The target was V-type ATP synthase subunit E from Clostridioides difficile.

Target sequence: MGNEQKMIDRIIADAKQEAQEILDKAKSEADLKVNSANEKAEKEMASYTKLAEAEAEKAASKEISGAYMEAKKQILSKKQEILEEVILEAKNKLLNLKDNEYEEIILNMIEKSNCTDDSEIVLSKKDKKTLKDVLSKKGIKVSDETRDITGGFIVKKGDIEYNYSFEAIIAVEHEYIEQIAAEILFN

Starting nanobody, numbered sequentially rather than by an antibody scheme: QLQLVESGGGLVQAGGSLRLSCTASGSTYYMGWFRQGPGKEREFVASIRRSGGSIYYVDSVKGRFTISRDNAKNTLYLQMNSLKSEDTAVYYCAAAGLRPGYIEIHWGKGTRVTVSS

Here is the predicted structure of the unmutated complex.
Amino acid sequence: MGNEQKMIDRIIADAKQEAQEILDKAKSEADLKVNSANEKAEKEMASYTKLAEAEAEKAASKEISGAYMEAKKQILSKKQEILEEVILEAKNKLLNLKDNEYEEIILNMIEKSNCTDDSEIVLSKKDKKTLKDVLSKKGIKVSDETRDITGGFIVKKGDIEYNYSFEAIIAVEHEYIEQIAAEILFN
Amino acid sequence: QLQLVESGGGLVQAGGSLRLSCTASGSTYYMGWFRQGPGKEREFVASIRRSGGSIYYVDSVKGRFTISRDNAKNTLYLQMNSLKSEDTAVYYCAAAGLRPGYIEIHWGKGTRVTVSS
């Protein structure tokens, strides 16, 4: 079987790179715009003319709007850092599960998955040794094939694979965070 | 249901070129090429995102293979130049979609490439 993990790894890498680029740009622009906008707002004693007032208000509105966008990017950057740390700690906790705890989690995940009578479960080499008999006793078909995954499983059903590996779950959560970031930035 | 149809495989002499195509029945976010040589496991070759960025290649094909896509036609391409006998394999198109809690991967049926020395 081809190594779909490289495609998944690329998805993860892409998401992280995009998040970092957005966050870096947002931070730099927000600091400049917020400071500039605040100074302009404090100067409301400017003399009145229709044209001069309209031009000043347009410039201030543009800078304030840009500063808010940049401030949103900086706040989101910090939230994304915190979420990345939480995801990393969750991954480490999953890797340190006791064997019986891990077994129960896998069984519950399989029950909620796309696994049916006409599909089979692909495991890591390590997990196949420890889980094949338990899964077979529950009527779950375990493939002879293994995949290089840290944990979790893959459901094979014809030409479709449903990847429930820890790597895939983390990749999906990371991409979900990126979708939220984009919505905040453009609303 | 997403369908992937590969074409463009065939017999070619070493040093030659082939262009593989994969037409998808719908829009896909990530697409890639994998290959399976005789008696070997399927291995990653190249991938590309719908936006055209984030292009990746396995080291053994860098500089010789070029992946691209035409989003208007939902078609993925692999231009293979300077082919070697070790490039002989069945080449599979793959597409990946993100779902809550898992990644859904669709595989094509494959197109055979034979490189003669």

Every structure and every verdict on binding here came from computational prediction, not from measurement.

## Trial 1: Ser47 to Asp

Changing the binder's Ser47 to Asp, just before CDR2, made the design rank far worse than the start. Serine had only grazed the target's Arg10, and with aspartate the complex could not be modelled reliably. An acid near an arginine can look attractive, but the cost of partly burying a charge may have outweighed any pairing.

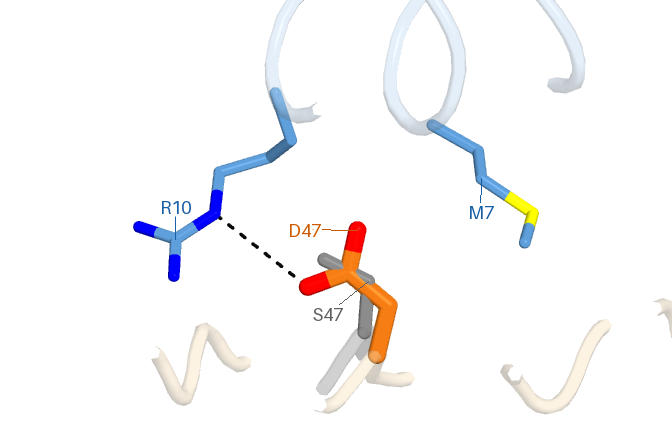
Ser47 to Asp, with the old side chain in gray, the new one in orange and the target's Met7 and Arg10 in blue. Dashes in these pictures mark polar contacts in a single prediction; a bond that most other predictions lack is treated as absent in the text.

## Trial 2: Ile103 to Phe

In the binder's CDR3, Ile103 to Phe had a large negative predicted effect. Isoleucine had rested against the target's Ile8 and Ala168 while its backbone hydrogen-bonded to that of target Asn163. The variant gave no trustworthy arrangement to inspect, but since both side chains are hydrophobic, size or shape was the likelier problem.

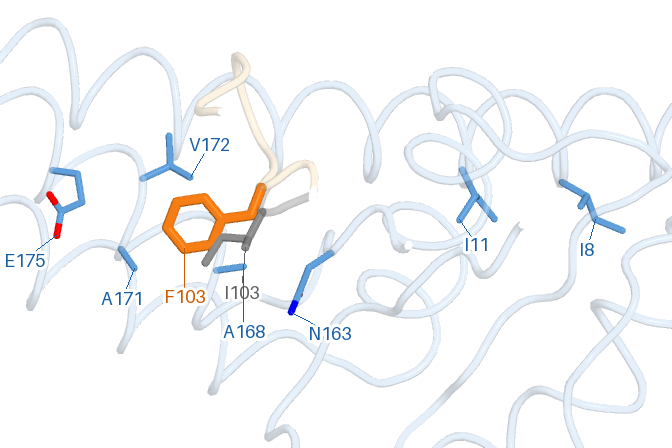
Ile103 to Phe among target residues including Ile8, Asn163, Ala168 and Val172.

## Trial 3: Leu98 to Lys and Ile103 to His

Two CDR3 changes, Leu98 to Lys and Ile103 to His, together ranked far worse. Leu98 had lain against the target's Val172 and Glu175, on the same helix that Ile103 touched at Ala168. With both replaced, the binder had no dependable placement. Putting polar groups on this largely nonpolar patch was a plausible cause, though neither change could be blamed alone.

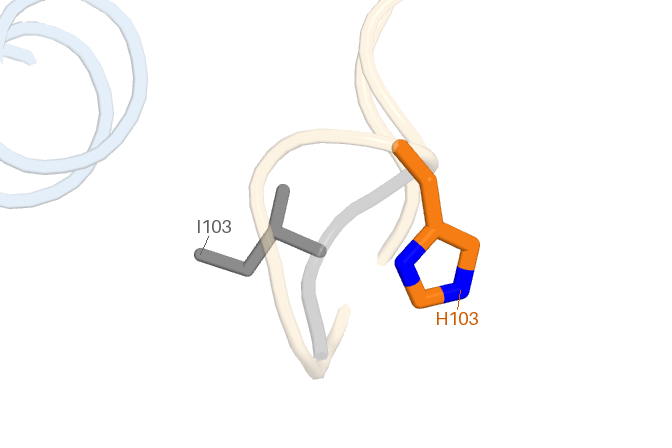
Ile103 to His, with the old binder overlaid on the new pose and no target residue near enough to draw.

## Trial 4: Tyr29 to His

With Tyr29 changed to His in CDR1, the binder ranked better. Tyrosine had hydrogen-bonded to the target's Glu175, whereas the smaller histidine only brushed target Gln179. These contacts did not explain the gain, although they suggested that this hydrogen bond was dispensable. The His29 design became the running best.

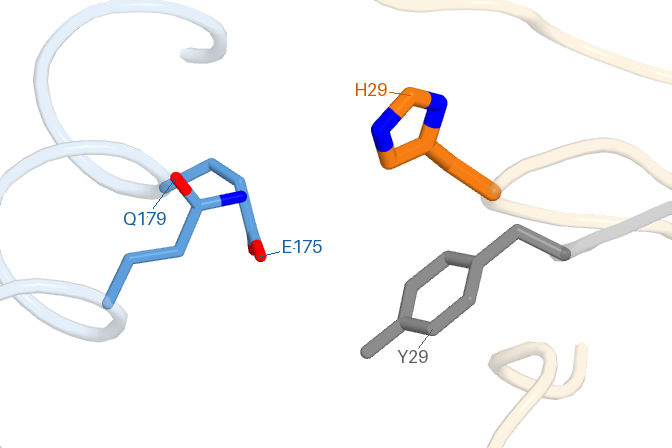
Tyr29 to His beside the target's Glu175 and Gln179.

## Trial 5: Tyr102 to Trp

Tyr102 to Trp, in the binder's CDR3, ranked worse than the running best. Either ring sat against the target's Tyr162 and Tyr164. Elsewhere, binder Leu98 gained contact with target Tyr176, while binder Trp107 lost a hydrogen bond to target Glu161. The larger ring found no new partner and may have disturbed the fit of the neighbouring strand.

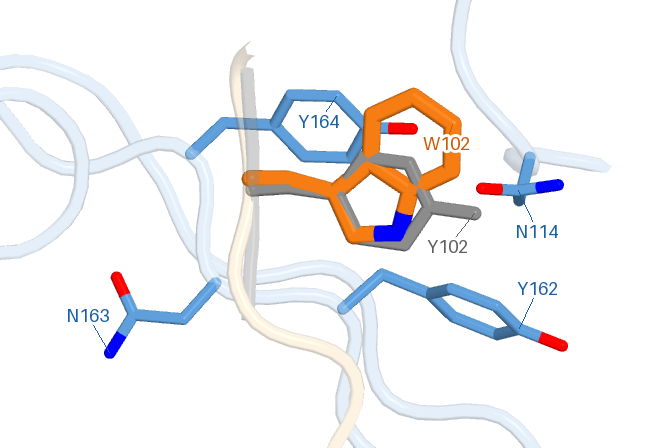
Tyr102 to Trp with the target's Asn114, Tyr162, Asn163 and Tyr164.

## Trial 6: Arg50 to Thr and Ile105 to Thr

For Arg50 to Thr in CDR2, paired with Ile105 to Thr in CDR3, the predicted effect was positive. Binder position 50 had no lasting target contact before or after, and position 105 kept its backbone hydrogen bond to the target's Glu161. Threonine is branched like isoleucine and suits a strand, but is more polar, which might have helped beside a glutamate. The contacts did not show which change mattered, and both were carried forward.

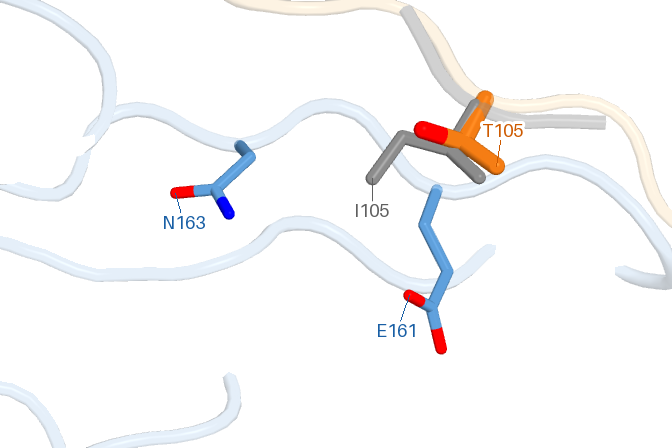
Ile105 to Thr next to the target's Glu161 and Asn163.

## Trial 7: Tyr30 to Ser and Ile55 to Thr

Combining Tyr30 to Ser in CDR1 with Ile55 to Thr in CDR2 gave a design that ranked worse. Tyr30, which began against the target's Ile11 and Asp14, was hydrogen-bonded to target Glu175 in the running best. Serine made no stable contact, nor did either residue at binder position 55.

The binder also shifted. Its His29 took over the bond to Glu175 and its Phe34 met target Met1, but its Leu98 and Trp107 lost their packing against target Val172 and Glu161, respectively. The decline could not be traced to any one of these differences.

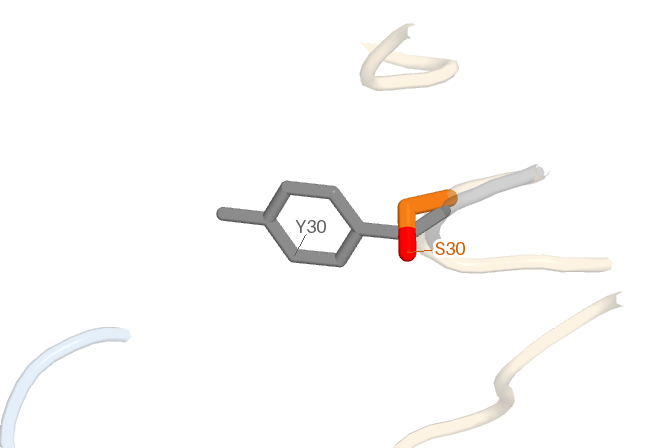
Tyr30 to Ser, with the old binder superimposed on the new pose and no target residue within drawing range.

## Trial 8: Arg99 to Leu and Gly101 to Leu

Arg99 to Leu and Gly101 to Leu, both in CDR3, had a negative predicted effect. Position 99 still only skimmed the target's Val172. Leu101 kept glycine's glancing contacts with target Asn163, Tyr164 and Ile169 and added an equally faint one with Val172. Binder Arg42 gained a salt bridge to target Glu161 but also approached the like-charged target Arg147. The leucines buried little, and replacing glycine may have restricted the loop.

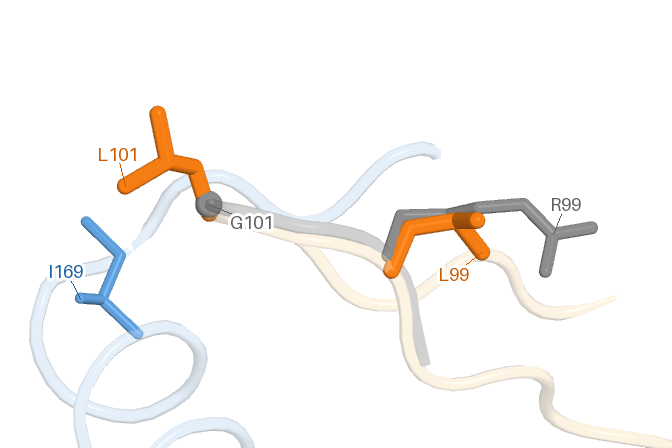
Arg99 to Leu and Gly101 to Leu near the target's Ile169.

## Trial 9: Arg49 to His and Ile103 to Thr

The binder carrying Arg49 to His in CDR2 and Ile103 to Thr ranked far worse. Arg49, initially paired with the target's Glu18, had been forming a salt bridge with target Glu175 in the running best. Histidine hydrogen-bonded to Glu18 instead. Thr103 kept the backbone bond to target Asn163 but no longer pressed against Ala168.

As the binder moved, it picked up contacts with the target's Met1 and Ile11 and lost packing through its own Leu98 and Trp107. Either the missing salt bridge or the reduced hydrophobic contact could have been responsible.

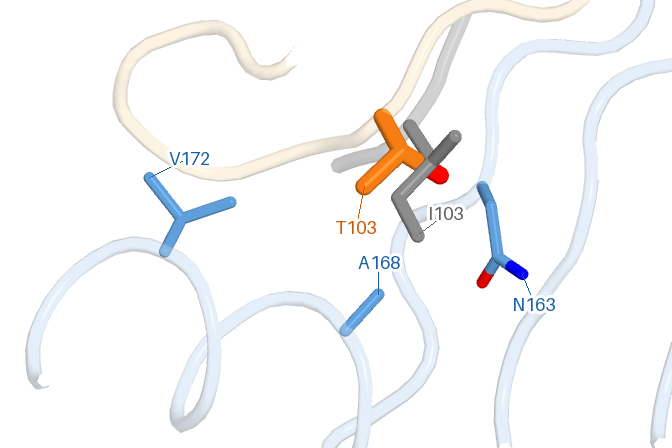
Ile103 to Thr with the target's Asn163, Ala168 and Val172, the old binder overlaid on the new pose.

## Trial 10: Gly101 to Trp

On its own, the binder change Gly101 to Trp ranked worse. Where glycine had made only light contact, tryptophan leaned on the target's Ile12, Lys16 and Ile169. The binder repositioned, again bringing its Arg42 near target Arg147 and into a salt bridge with Glu161. Since both designs with a bulky residue here lost ground, the loop probably benefited from glycine's small size or backbone freedom.

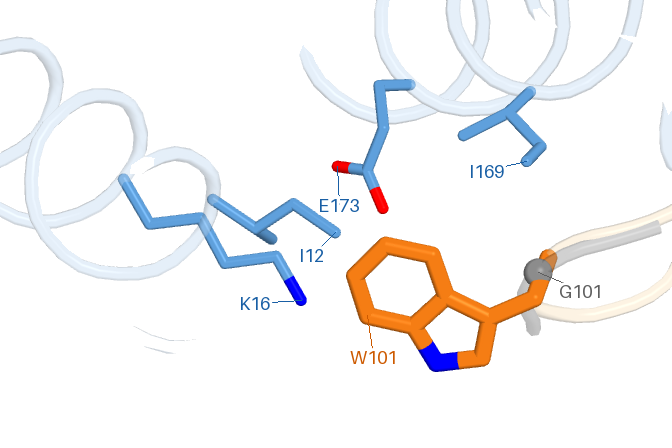
Gly101 to Trp with the target's Ile12, Lys16, Ile169 and Glu173.

## Trial 11: Tyr30 to Arg

Changing the binder's Tyr30 to Arg left the ranking essentially unchanged. The hydrogen bond to target Glu175 disappeared, and arginine found no steady partner despite its complementary charge. In the shifted complex, binder His29 settled against Glu175, binder Leu98 left target Val172, and binder Arg42 neared target Arg147. Tyrosine's bond thus appeared replaceable, but the running best kept Tyr30.

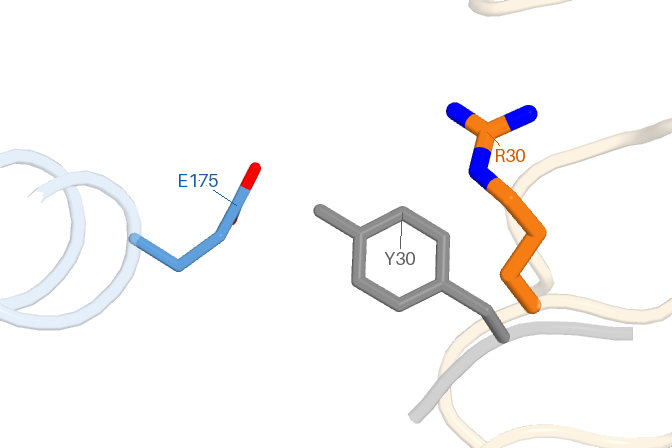
Tyr30 to Arg beside the target's Glu175.

## Trial 12: Tyr30 to Arg and Thr105 to Ile

When Tyr30 to Arg was joined by the reversal Thr105 to Ile, the predicted effect was negative. Arg30 again lacked a partner, the binder shifted, and its Leu98 slipped off target Val172. Ile105 retained the backbone bond to target Glu161. Because Arg30 alone had been neutral, the comparison pointed to threonine as the better residue at 105, at least in this background.

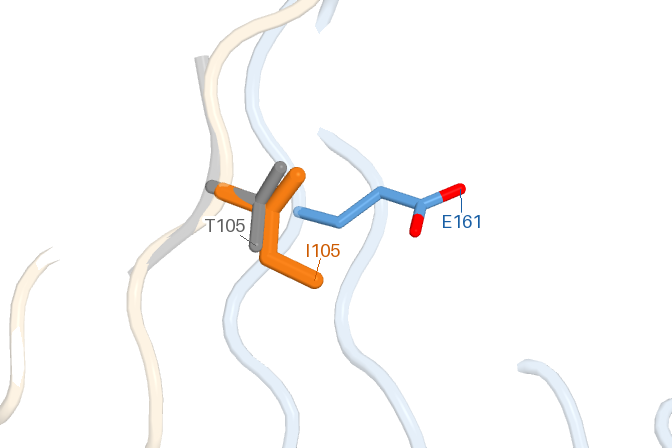
Thr105 to Ile next to the target's Glu161.

## Trial 13: Tyr102 to Trp and Ile103 to Phe

Together, Tyr102 to Trp and Ile103 to Phe ranked far worse. The original binder pair had covered the target's Tyr162, Tyr164 and Ala168 and bonded to the backbone of Asn163, whereas the new pair yielded no credible complex. This echoed Phe103 alone, and enlarging its neighbour offered no rescue.

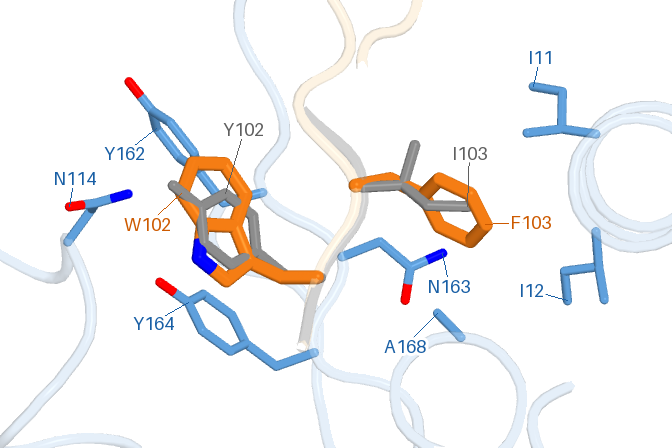
Tyr102 to Trp and Ile103 to Phe, with the old binder laid over the new pose, among target residues including Tyr162, Asn163, Tyr164 and Ala168.

## Trial 14: Thr28 to Ser and Gly97 to Leu

Thr28 to Ser in CDR1 and Gly97 to Leu in CDR3 ranked slightly better as a pair. Neither position held a consistent target contact before or after, so the contacts offered no explanation, although an indirect effect on loop shape was possible. Both changes entered the running best.

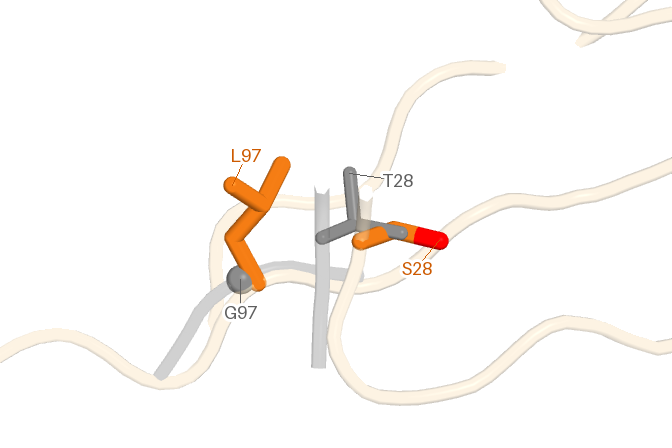
Thr28 to Ser and Gly97 to Leu, with no target residue close enough to show.

## Trial 15: Arg49 to His and Thr105 to Lys

The predicted effect of Arg49 to His with Thr105 to Lys was negative. At binder position 49, the salt bridge to target Glu175 became a hydrogen bond, consistent with histidine being shorter and mostly uncharged. Lys105 preserved the backbone bond to target Glu161 without adding a salt bridge. Both His49 designs had now fallen behind, which hinted that arginine mattered, though each carried a second change.

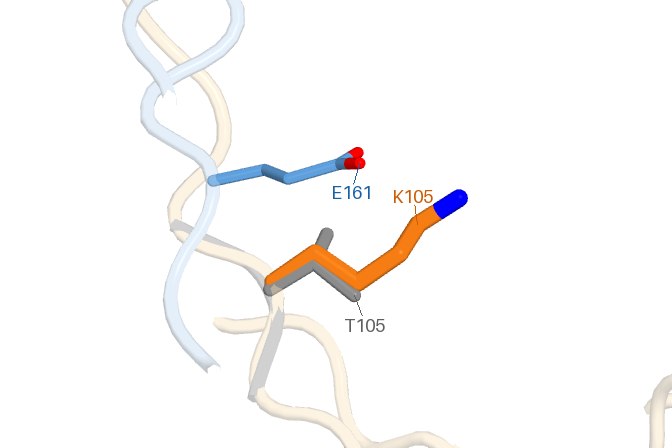
Thr105 to Lys beside the target's Glu161.

## Trial 16: Glu104 to Lys and His106 to Glu

With Glu104 to Lys and His106 to Glu at the end of CDR3, the design ranked worse. Lys104 kept the contact with target Tyr162 and also reached Ile160, which binder position 106 continued to touch. Binder Glu41 and Tyr56 gained contacts with target Met1 and Asp14, respectively. No lost contact explained the result, but the new acid at 106 may have been unwelcome near the target's Asp159 and Glu161.

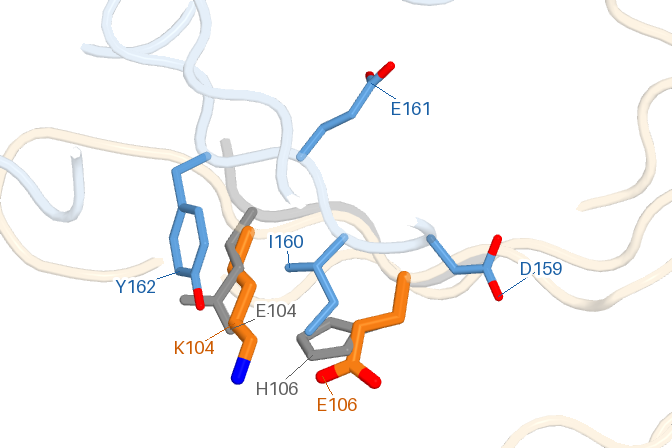
Glu104 to Lys and His106 to Glu along the target's Asp159, Ile160, Glu161 and Tyr162, with the old binder overlaid on the new pose.

## Trial 17: Ile103 to Trp

Changing the binder's Ile103 to Trp had a strongly negative predicted effect. Tryptophan kept the backbone bond to target Asn163 and the contacts with Ala168 and Val172, and added Ala171. Binder Arg42 once more paired with target Glu161 close to Arg147. The contacts alone did not account for so large a drop, but alongside the phenylalanine result it suggested that an aromatic ring fitted poorly between the target's strand and helix.

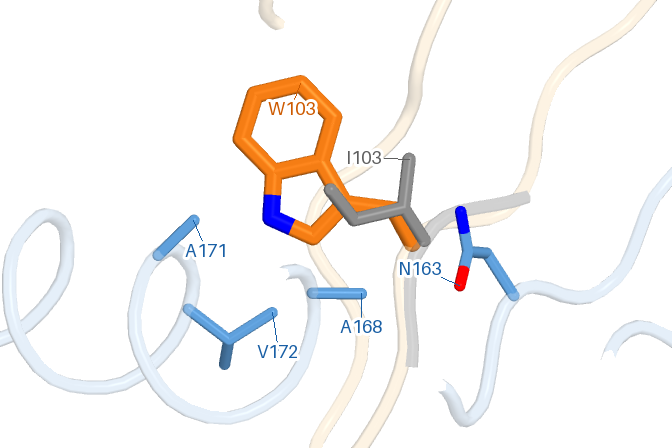
Ile103 to Trp with the target's Asn163, Ala168, Ala171 and Val172.

## The overall best and what the predictions favored

The overall best came from trial 14 and carried Thr28 to Ser, Tyr29 to His, Arg50 to Thr, Gly97 to Leu and Ile105 to Thr. It ranked far better than the start, and its interface was predicted with moderate confidence.

Final sequence: QLQLVESGGGLVQAGGSLRLSCTASGSSHYMGWFRQGPGKEREFVASIRTSGGSIYYVDSVKGRFTISRDNAKNTLYLQMNSLKSEDTAVYYCAAALLRPGYIETHWGKGTRVTVSS

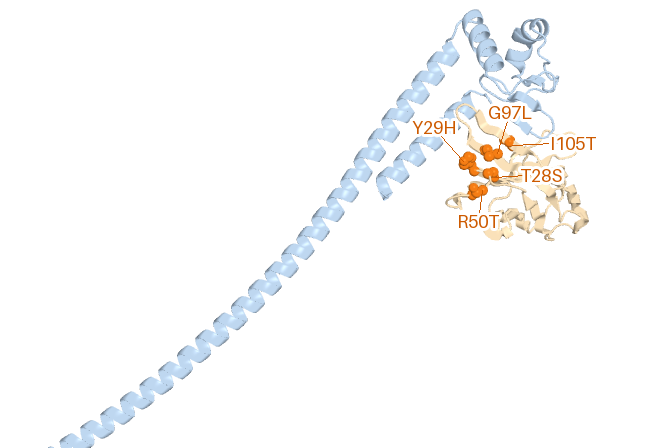
The whole final complex, with the target in pale blue, the binder in pale orange and the side chains that differ from the start as orange spheres.

The predictions favored a binder that ran alongside the target from Asp159 to Asn163. Binder Ile103, Thr105 and Trp107 made backbone hydrogen bonds to target Asn163, Glu161 and Asp159, respectively. Around them, binder Tyr102 met target Tyr162 and Tyr164, binder Glu104 and His106 lay against target Tyr162 and Ile160, and binder Lys109 formed a salt bridge with Asp159. Trp107 and Lys109 were never varied. On the target's helix, Ala168 and Val172 received the binder's Ile103, Val172 and Glu175 its Leu98, and Glu175 also bonded to its Tyr30 and Arg49.

The clearest preference was for a compact, branched hydrophobic residue at binder position 103, where every design lacking isoleucine ranked far worse. The predictions also favored histidine over tyrosine at 29, glycine at 101, tyrosine over tryptophan at 102 and probably threonine at 105. Arginine at 49, leucine at 98 and the original residues at 104 and 106 were supported only by combined changes, while position 30 tolerated arginine. The predictions argued against aspartate at 47 and against extra bulk at 101 to 103, even where a larger side chain touched more of the target.